# Mutating a minibinder against thiol peroxidase

The target is a bacterial thiol peroxidase: MSIERSRIVTFAGNPVTLIGSEIRVGDKAPNFEVLANDLSKVTLEDSKGKVRLISCVPSLDTGVCDAQTRQFNQLASNLGNDVEVLTISVDLPFAQKRWCGAAGIEQAQTLSDHFKMSFGTAYGTYIKEHRLECRAVFVVDENDVVQYVEYVPEITEHPNYEAAIQAIKSFIKVKK

The starting minibinder is: QVNYSPAGRRRVERFLREAYRGEIEAYRRGELSEEEREEFREELVEVYRRNGLDVRRLRRLLRR

This is the structural model for those sequences.
Amino acid sequence: MSIERSRIVTFAGNPVTLIGSEIRVGDKAPNFEVLANDLSKVTLEDSKGKVRLISCVPSLDTGVCDAQTRQFNQLASNLGNDVEVLTISVDLPFAQKRWCGAAGIEQAQTLSDHFKMSFGTAYGTYIKEHRLECRAVFVVDENDVVQYVEYVPEITEHPNYEAAIQAIKSFIKVKK
Amino acid sequence: QVNYSPAGRRRVERFLREAYRGEIEAYRRGELSEEEREEFREELVEVYRRNGLDVRRLRRLLRR
Repeated sequence: MSIERSRIVTFAGNPVTLIGSEIRVGDKAPNFEVLANDLSKVTLEDSKGKVRLISCVPSLDTGVCDAQTRQFNQLASNLGNDVEVLTISVDLPFAQKRWCGAAGIEQAQTLSDHFKMSFGTAYGTYIKEHRLECRAVFVVDENDVVQYVEYVPEITEHPNYEAAIQAIKSFIKVKK
Repeated sequence: QVNYSPAGRRRVERFLREAYRGEIEAYRRGELSEEEREEFREELVEVYRRNGLDVRRLRRLLRR
């Protein structure tokens, strides 16, 4: 039974409808089932024990999504092994694998929500009109608690990279 | 739902075709199972309708 939320985000100024509940800081992060490039199932629990940066994009094949994915993967590599970057889109797994190869980011975790929309429904990013996900960023700590949330109000714009990275650095500092 | 301007309609169609490029390629190459092809076609037709786009343009794109 999925909730529909209006007037949260726009595409090029045009309102769209999000399916799923809003995630808030302090929530227990919902689980999800997405597919890796090799079609194996990946869940949130698979990265438990690490801080997770979840980068949600409409499609890797569009320019802002490409930039978001590259920037977060580069910034996270500078933060070491305590951070896991999960890039989620509704692209088919083979399309994500093609993107990774072309981008030279073979170690990036690009994860497909295409078949079930499990992530999109659980995290409230599912755009009803496009059957894509909106642009969003989440930080989930090693205990599955949500520590940062951004639903980007205009889907064609970049997320707040600085705010997301500062949130991650705060947890890495505390841990170290 | 939203009454797009003509330019807005062109922009959203371009965006959708770009975003679905991988799926469209898989469909056209015969790389999807019969069930996947049927589901994808139905889904993308509904996406076009929800955005006020011309479904005939989509059907031509998916024809092999």

All structures and binding effects described here are computed, and confirming them would take experiments.

## The binder's helices at the target surface

Step 1. What do the binder mutations Phe15Glu, Tyr20Pro and Glu23Ala do together? All lie in the first helix. Phe15 rests against target Phe11, Thr62 and Leu132. Tyr20 touches target Leu132 and hydrogen-bonds to the backbone of His130 and Arg131, while Glu23 contacts target Asp91 and Leu92.

Result: Computed binding goes down sharply, with no reliable placement of the binder. Lost aromatic packing and a helix-disrupting proline are plausible causes. The starting design remains the incumbent, the best so far and the basis for the next step.

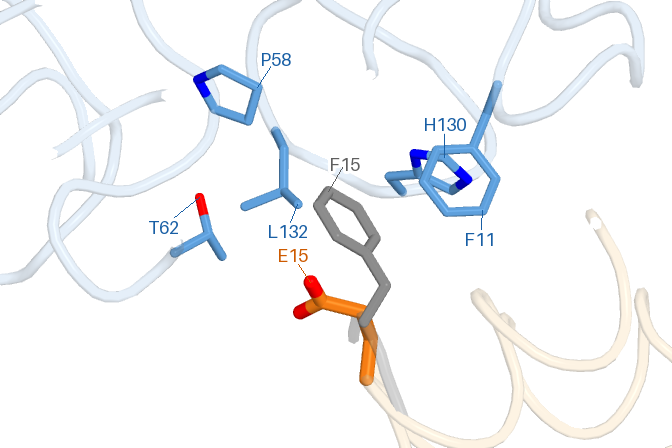
Phe15Glu is overlaid on the incumbent's pose, with the old side chain gray, the new one orange and target residues, including Phe11, Thr62 and Leu132, blue. The close-ups each come from a single predicted structure, whose polar contacts are dashed; some don't hold up in repeat predictions, and the text doesn't count them.

Step 2. How does the binder fare with Arg11Trp and Glu18Arg? In the first helix, Arg11 touches target Ala12 and Glu18 touches target Thr62.

Result: The pair is predicted to be damaging, and its contacts are uncertain. Either the bulky ring or the charge reversal could be responsible.

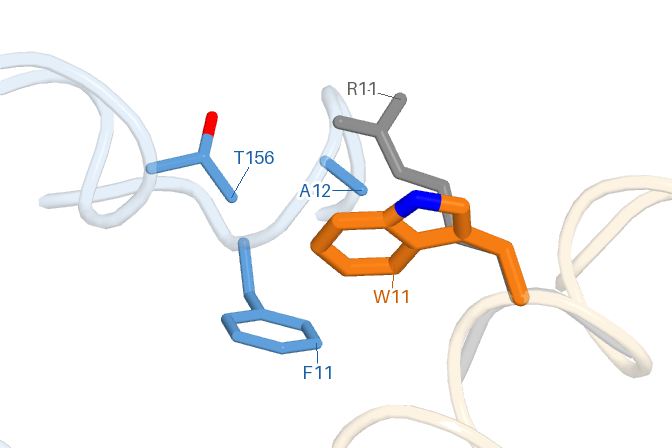
Arg11Trp appears beside target Phe11, Ala12 and Thr156.

Step 3. What about Arg50Tyr, in the second helix? Arg50 lies along target Lys128 and Glu129 and hydrogen-bonds to the Lys128 backbone.

Result: Computed binding goes far down, and no dependable pose emerges. With its present neighbors, position 50 may rely on that hydrogen bond or on a positive charge near target Glu129.

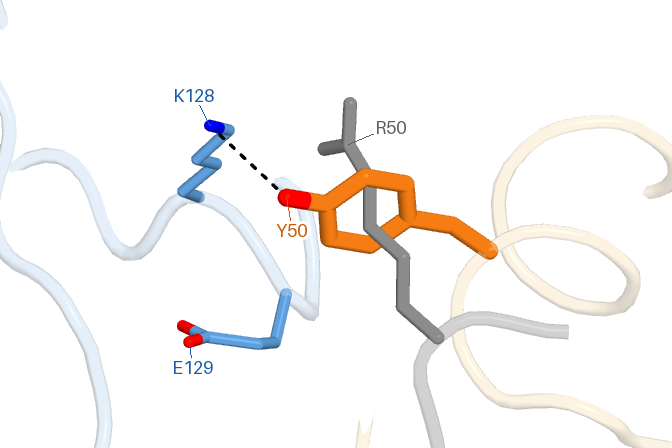
Arg50Tyr is shown with target Lys128 and Glu129.

Step 4. What follows from Phe15Tyr, Leu16Tyr and Glu23Asp? Phe15 sits among target Phe11, Thr62 and Leu132, Leu16 meets target His130, and Glu23 hydrogen-bonds to the target's Leu92 backbone.

Result: The combination is predicted to be severely damaging and cannot be placed reliably. The tyrosines may crowd the interface, while aspartate shortens the side chain but keeps a negative charge near target Asp91.

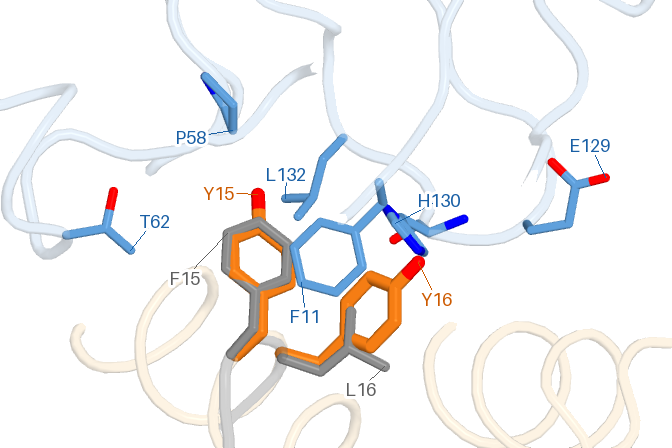
Phe15Tyr and Leu16Tyr are overlaid on the incumbent's pose near target Phe11, His130 and Leu132.

Step 5. What does Phe15Leu do alone? It replaces the ring touching target Phe11, Thr62 and Leu132 with a smaller hydrophobic group.

Result: Computed binding goes down steeply, leaving the pose uncertain. Hydrophobicity alone seems insufficient here, and the ring's size and flat shape probably matter.

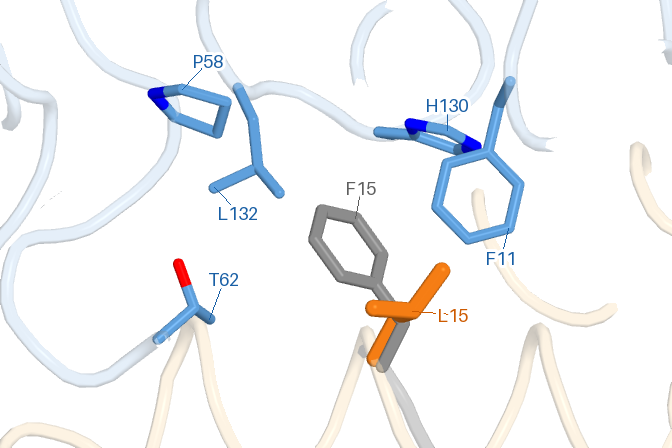
Phe15Leu is superimposed on the incumbent's pose among target Phe11, Pro58, Thr62 and Leu132.

Step 6. What is the effect of Val12Ser? Val12, in the first helix, leans against target Phe11.

Result: This mutation is predicted to be damaging. Its contacts cannot be trusted, but a small polar serine is probably a poorer partner than valine for an aromatic ring.

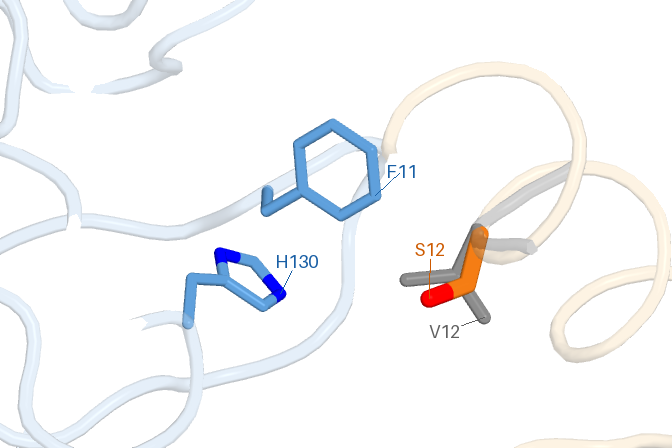
Val12Ser appears with target Phe11 and His130.

## Around target Asp61 and Thr62

Step 7. What happens with Gly22Ser? Gly22, in the first helix, only grazes target Asp61, Phe94, Ala95 and Arg98.

Result: Computed binding goes up, and this variant becomes the incumbent. Ser22 hydrogen-bonds to target Asp61 through both backbone and side chain. These bonds may explain the gain, as may replacing a flexible glycine within a helix. Meanwhile, binder Ala19 loses contact with target Leu132, and binder Glu23 now lies near the like-charged target Asp61.

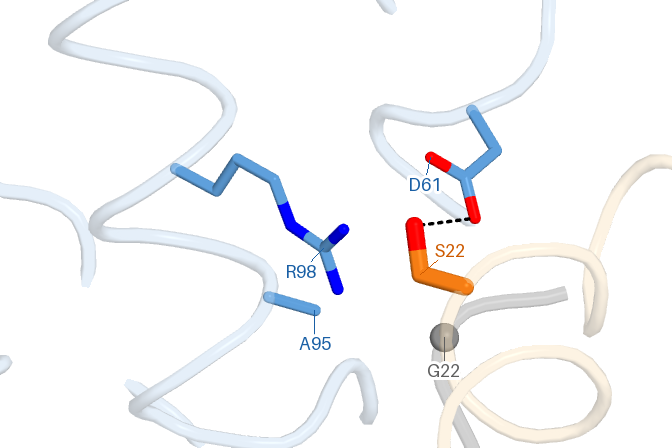
Gly22Ser is drawn with target Asp61, Ala95 and Arg98.

Step 8. How do Phe15Ile and Glu23Tyr affect the new incumbent? Here Phe15 contacts target Phe11, Thr62, His130 and Leu132. Glu23 touches target Leu92 and bonds to its backbone, close to Asp61 and Asp91.

Result: They are predicted to be highly damaging, with no convincing pose. Any relief from removing the negative charge is perhaps outweighed by the lost ring at 15 or the added bulk at 23.

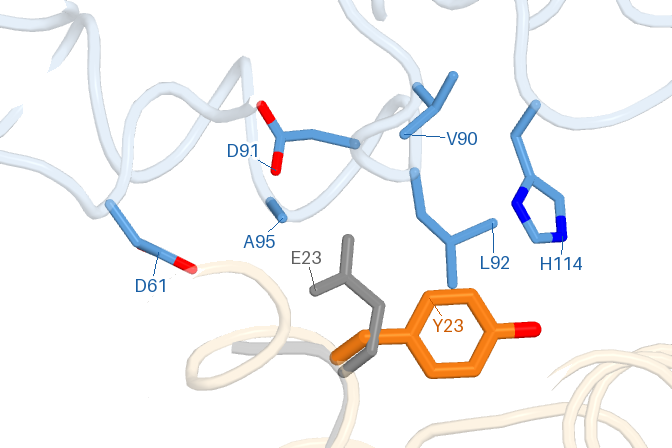
Glu23Tyr is shown among target Asp61, Asp91 and Leu92.

Step 9. What comes of Glu18Leu with Tyr20Ser? Glu18 touches target Thr62, while Tyr20 rests on target Leu132 and bonds to the His130 and Arg131 backbone.

Result: Computed binding goes down by a wide margin, and placement is unreliable. Serine is probably too short to replace tyrosine's contacts, although Glu18Leu may contribute.

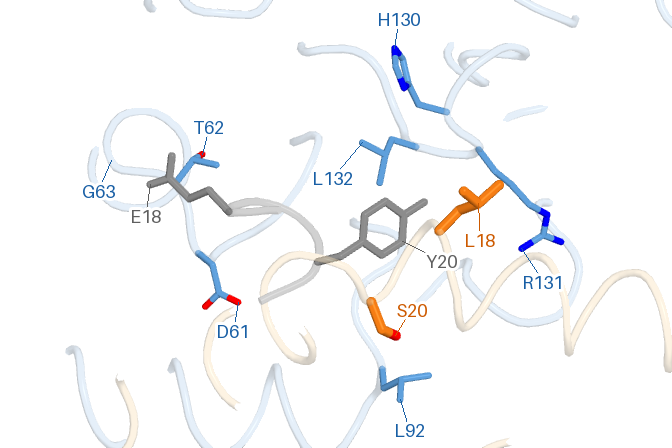
Tyr20Ser and Glu18Leu appear with target Thr62, His130, Arg131 and Leu132.

Step 10. What about Arg11Val, Phe15Val and Glu18Thr? Arg11 meets target Ala12, Phe15 occupies the patch around target Phe11 and Leu132, and Glu18 meets target Thr62.

Result: This set is predicted to be very damaging and yields no trustworthy pose. Besides removing the ring, it introduces side chains that branch next to the backbone, which may destabilize the helix.

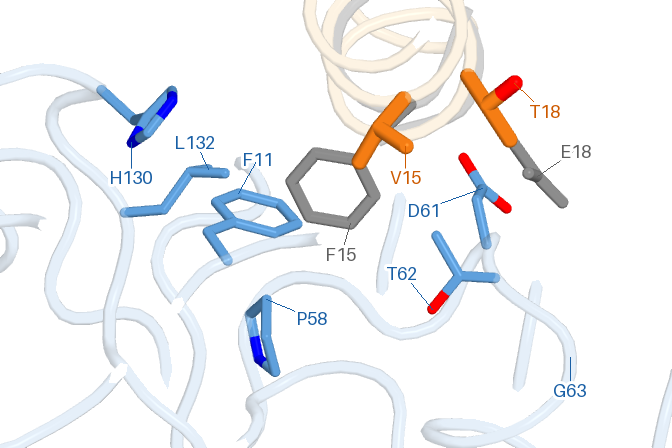
Phe15Val and Glu18Thr are drawn near target Phe11, Pro58, Thr62 and Leu132.

## The binder's second helix

Step 11. What does Glu39Gln do? Glu39 has no persistent contact with the target, and glutamine is neutral and similar in size.

Result: Computed binding goes down greatly, and the pose becomes uncertain. The interface contacts do not explain this.

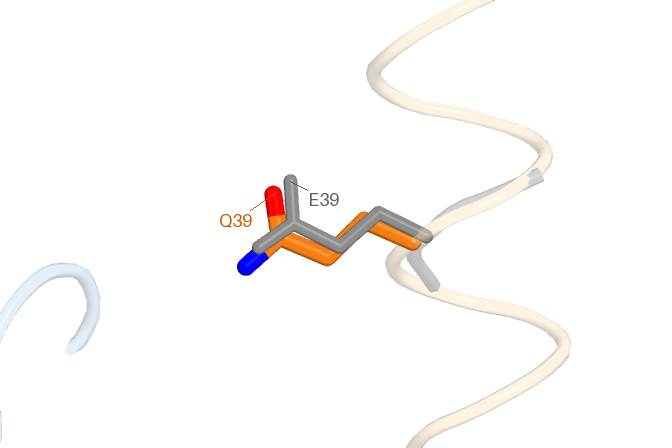
Glu39Gln is overlaid on the incumbent's pose, with no target residue near enough to draw.

Step 12. How do Arg50Tyr and Asn51Tyr fare together? Arg50 hydrogen-bonds to the target backbone at Lys128, and Asn51 does so at Glu129.

Result: The pair is predicted to be strongly damaging, with no reliable contacts to inspect. Adjacent rings may be hard to accommodate, and both residues' backbone interactions may be lost.

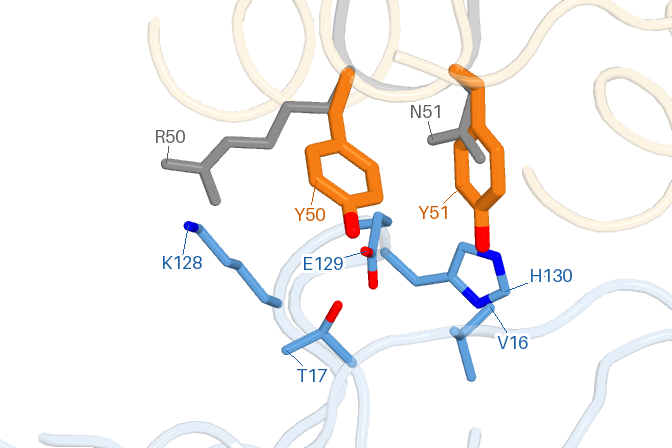
Arg50Tyr and Asn51Tyr are superimposed on the incumbent's pose beside target Lys128, Glu129 and His130.

## Around target Ser59, Leu92 and Leu132

Step 13. What happens with Glu18Asp, Ala19Leu and Arg21Ile? Glu18 touches target Thr62, the Ala19 backbone hydrogen-bonds to target Ser59, and Arg21 forms a salt bridge with target Asp61.

Result: Computed binding goes down heavily, and the binder has no clear placement. Isoleucine cannot form the salt bridge, and leucine may not fit where the backbone approaches so closely, but these effects cannot be separated.

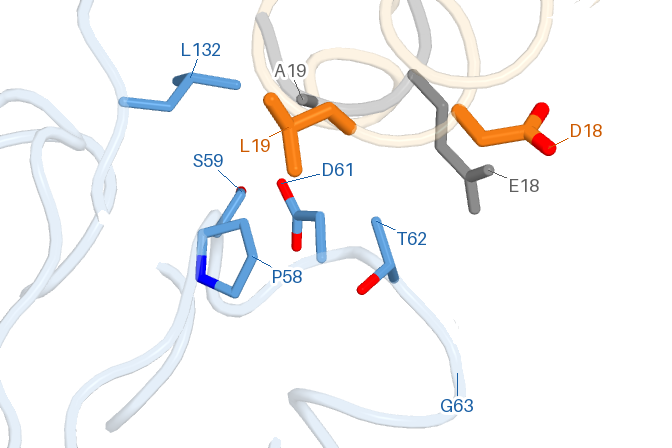
Ala19Leu and Glu18Asp appear with target Pro58, Ser59, Asp61 and Thr62.

Step 14. What follows from Val2Ile and Glu23Gln? Val2, in the opening loop, touches target Glu129. Glu23 contacts target Leu92 and bonds to its backbone, near Asp61 and Asp91.

Result: The pair is predicted to be advantageous and joins Ser22 in the incumbent. Ile2 still touches target Glu129, and Gln23 stays against target Leu92 without the hydrogen bond. Less repulsion from the target aspartates is a likely reason, though the larger Ile2 may also help.

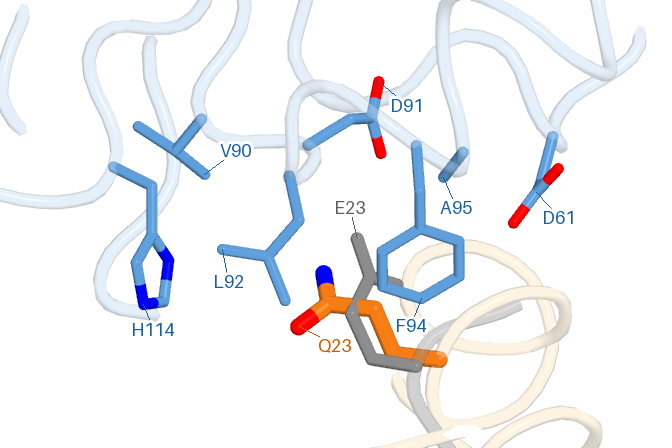
Glu23Gln is shown among target Asp61, Asp91 and Leu92.

Step 15. What do Tyr20His, Glu43Asn and Arg50Tyr do together? Tyr20 bonds to the target backbone at His130 and Arg131. In the second helix, Glu43 forms a salt bridge with target Arg131, and Arg50 bonds to the target's Lys128 backbone.

Result: Computed binding goes up, so all three enter the incumbent. His20 keeps the bond to target His130 and lies against Arg131 and Leu132. Asn43 touches target Arg131 without a salt bridge, and Tyr50 rests on target Lys128 and Glu129 without the hydrogen bond. Binder Ser22 trades its side-chain bond to target Asp61 for one to the Leu92 backbone, and binder Val47 gains contact with target Glu129.

A small adjustment in fit may compensate for the lost polar interactions. Since Arg50Tyr alone is predicted to be very damaging in step 3, its effect apparently depends on the surrounding sequence.

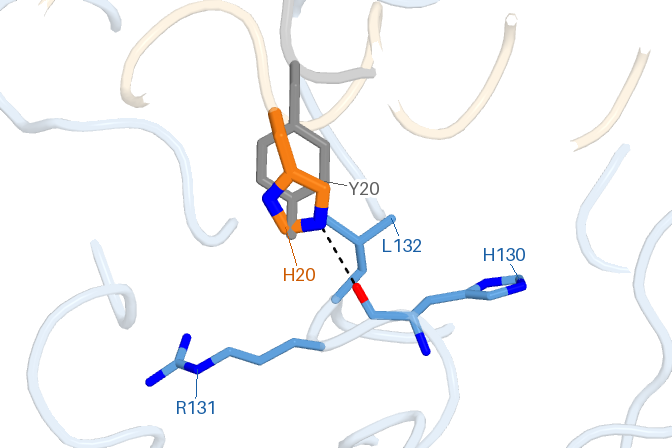
Tyr20His is drawn with target His130, Arg131 and Leu132.

Step 16. How does Phe15Leu fare in this incumbent? Phe15 now contacts target Phe11, Pro58, Thr62 and Leu132.

Result: The mutation is predicted to be severely damaging and is not kept. Leu15 reaches only target Phe11, and binder Arg11 loses its contact with target Ala12. Leucine appears too small to span the patch that the ring covers.

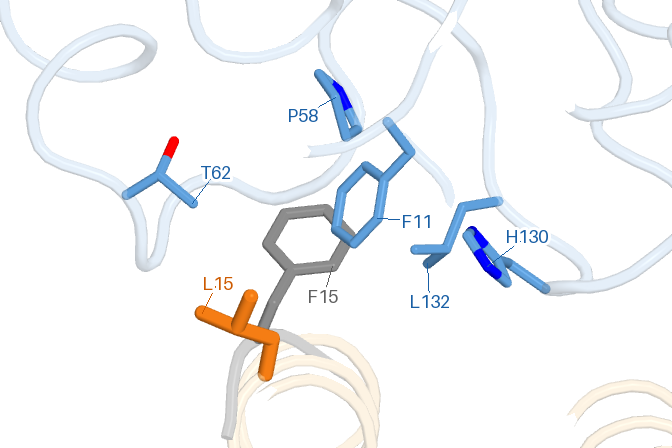
Phe15Leu appears among target Phe11, Pro58, Thr62 and Leu132.

## The whole interface

The best design is the incumbent from step 15: QINYSPAGRRRVERFLREAHRSQIEAYRRGELSEEEREEFRENLVEVYRYNGLDVRRLRRLLRR

It carries Val2Ile, Tyr20His, Gly22Ser, Glu23Gln, Glu43Asn and Arg50Tyr. Its computed binding is far above that of the start, and its interface is predicted with confidence.

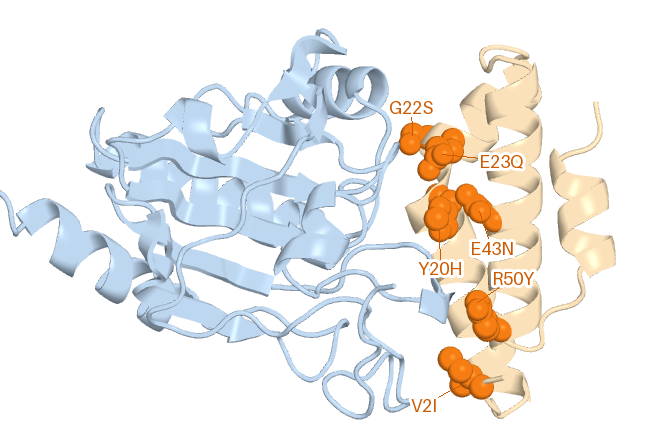
The final complex shows the target in pale blue and the binder in pale orange, with side chains that differ from the start as orange spheres.

What does this target want from a binder? The predictions favor phenylalanine at binder position 15, spanning target Phe11, Pro58, Thr62 and Leu132, and a hydrophobic residue such as valine at 12, against target Phe11. They also favor serine over glycine at 22. Single mutations support each of these choices.

Evidence from combined mutations is less direct. It favors neutral glutamine at binder position 23, near the target's aspartates, and a hydrogen-bonding ring at 20, facing the target's His130 backbone. It also supports keeping the small Ala19 beside target Ser59, the positive Arg21 beside target Asp61, and Asn51 bonded to the target's Glu129 backbone. Binder Tyr50 is favored only in the design that also has His20 and Asn43.

The predictions argue against shrinking binder Phe15, putting serine at 12, or introducing Tyr50 alone, and more tentatively against proline or serine at 20 and a negative charge at 23. They also favor keeping binder Glu39, which suggests that a residue without a steady target contact is not necessarily free to change.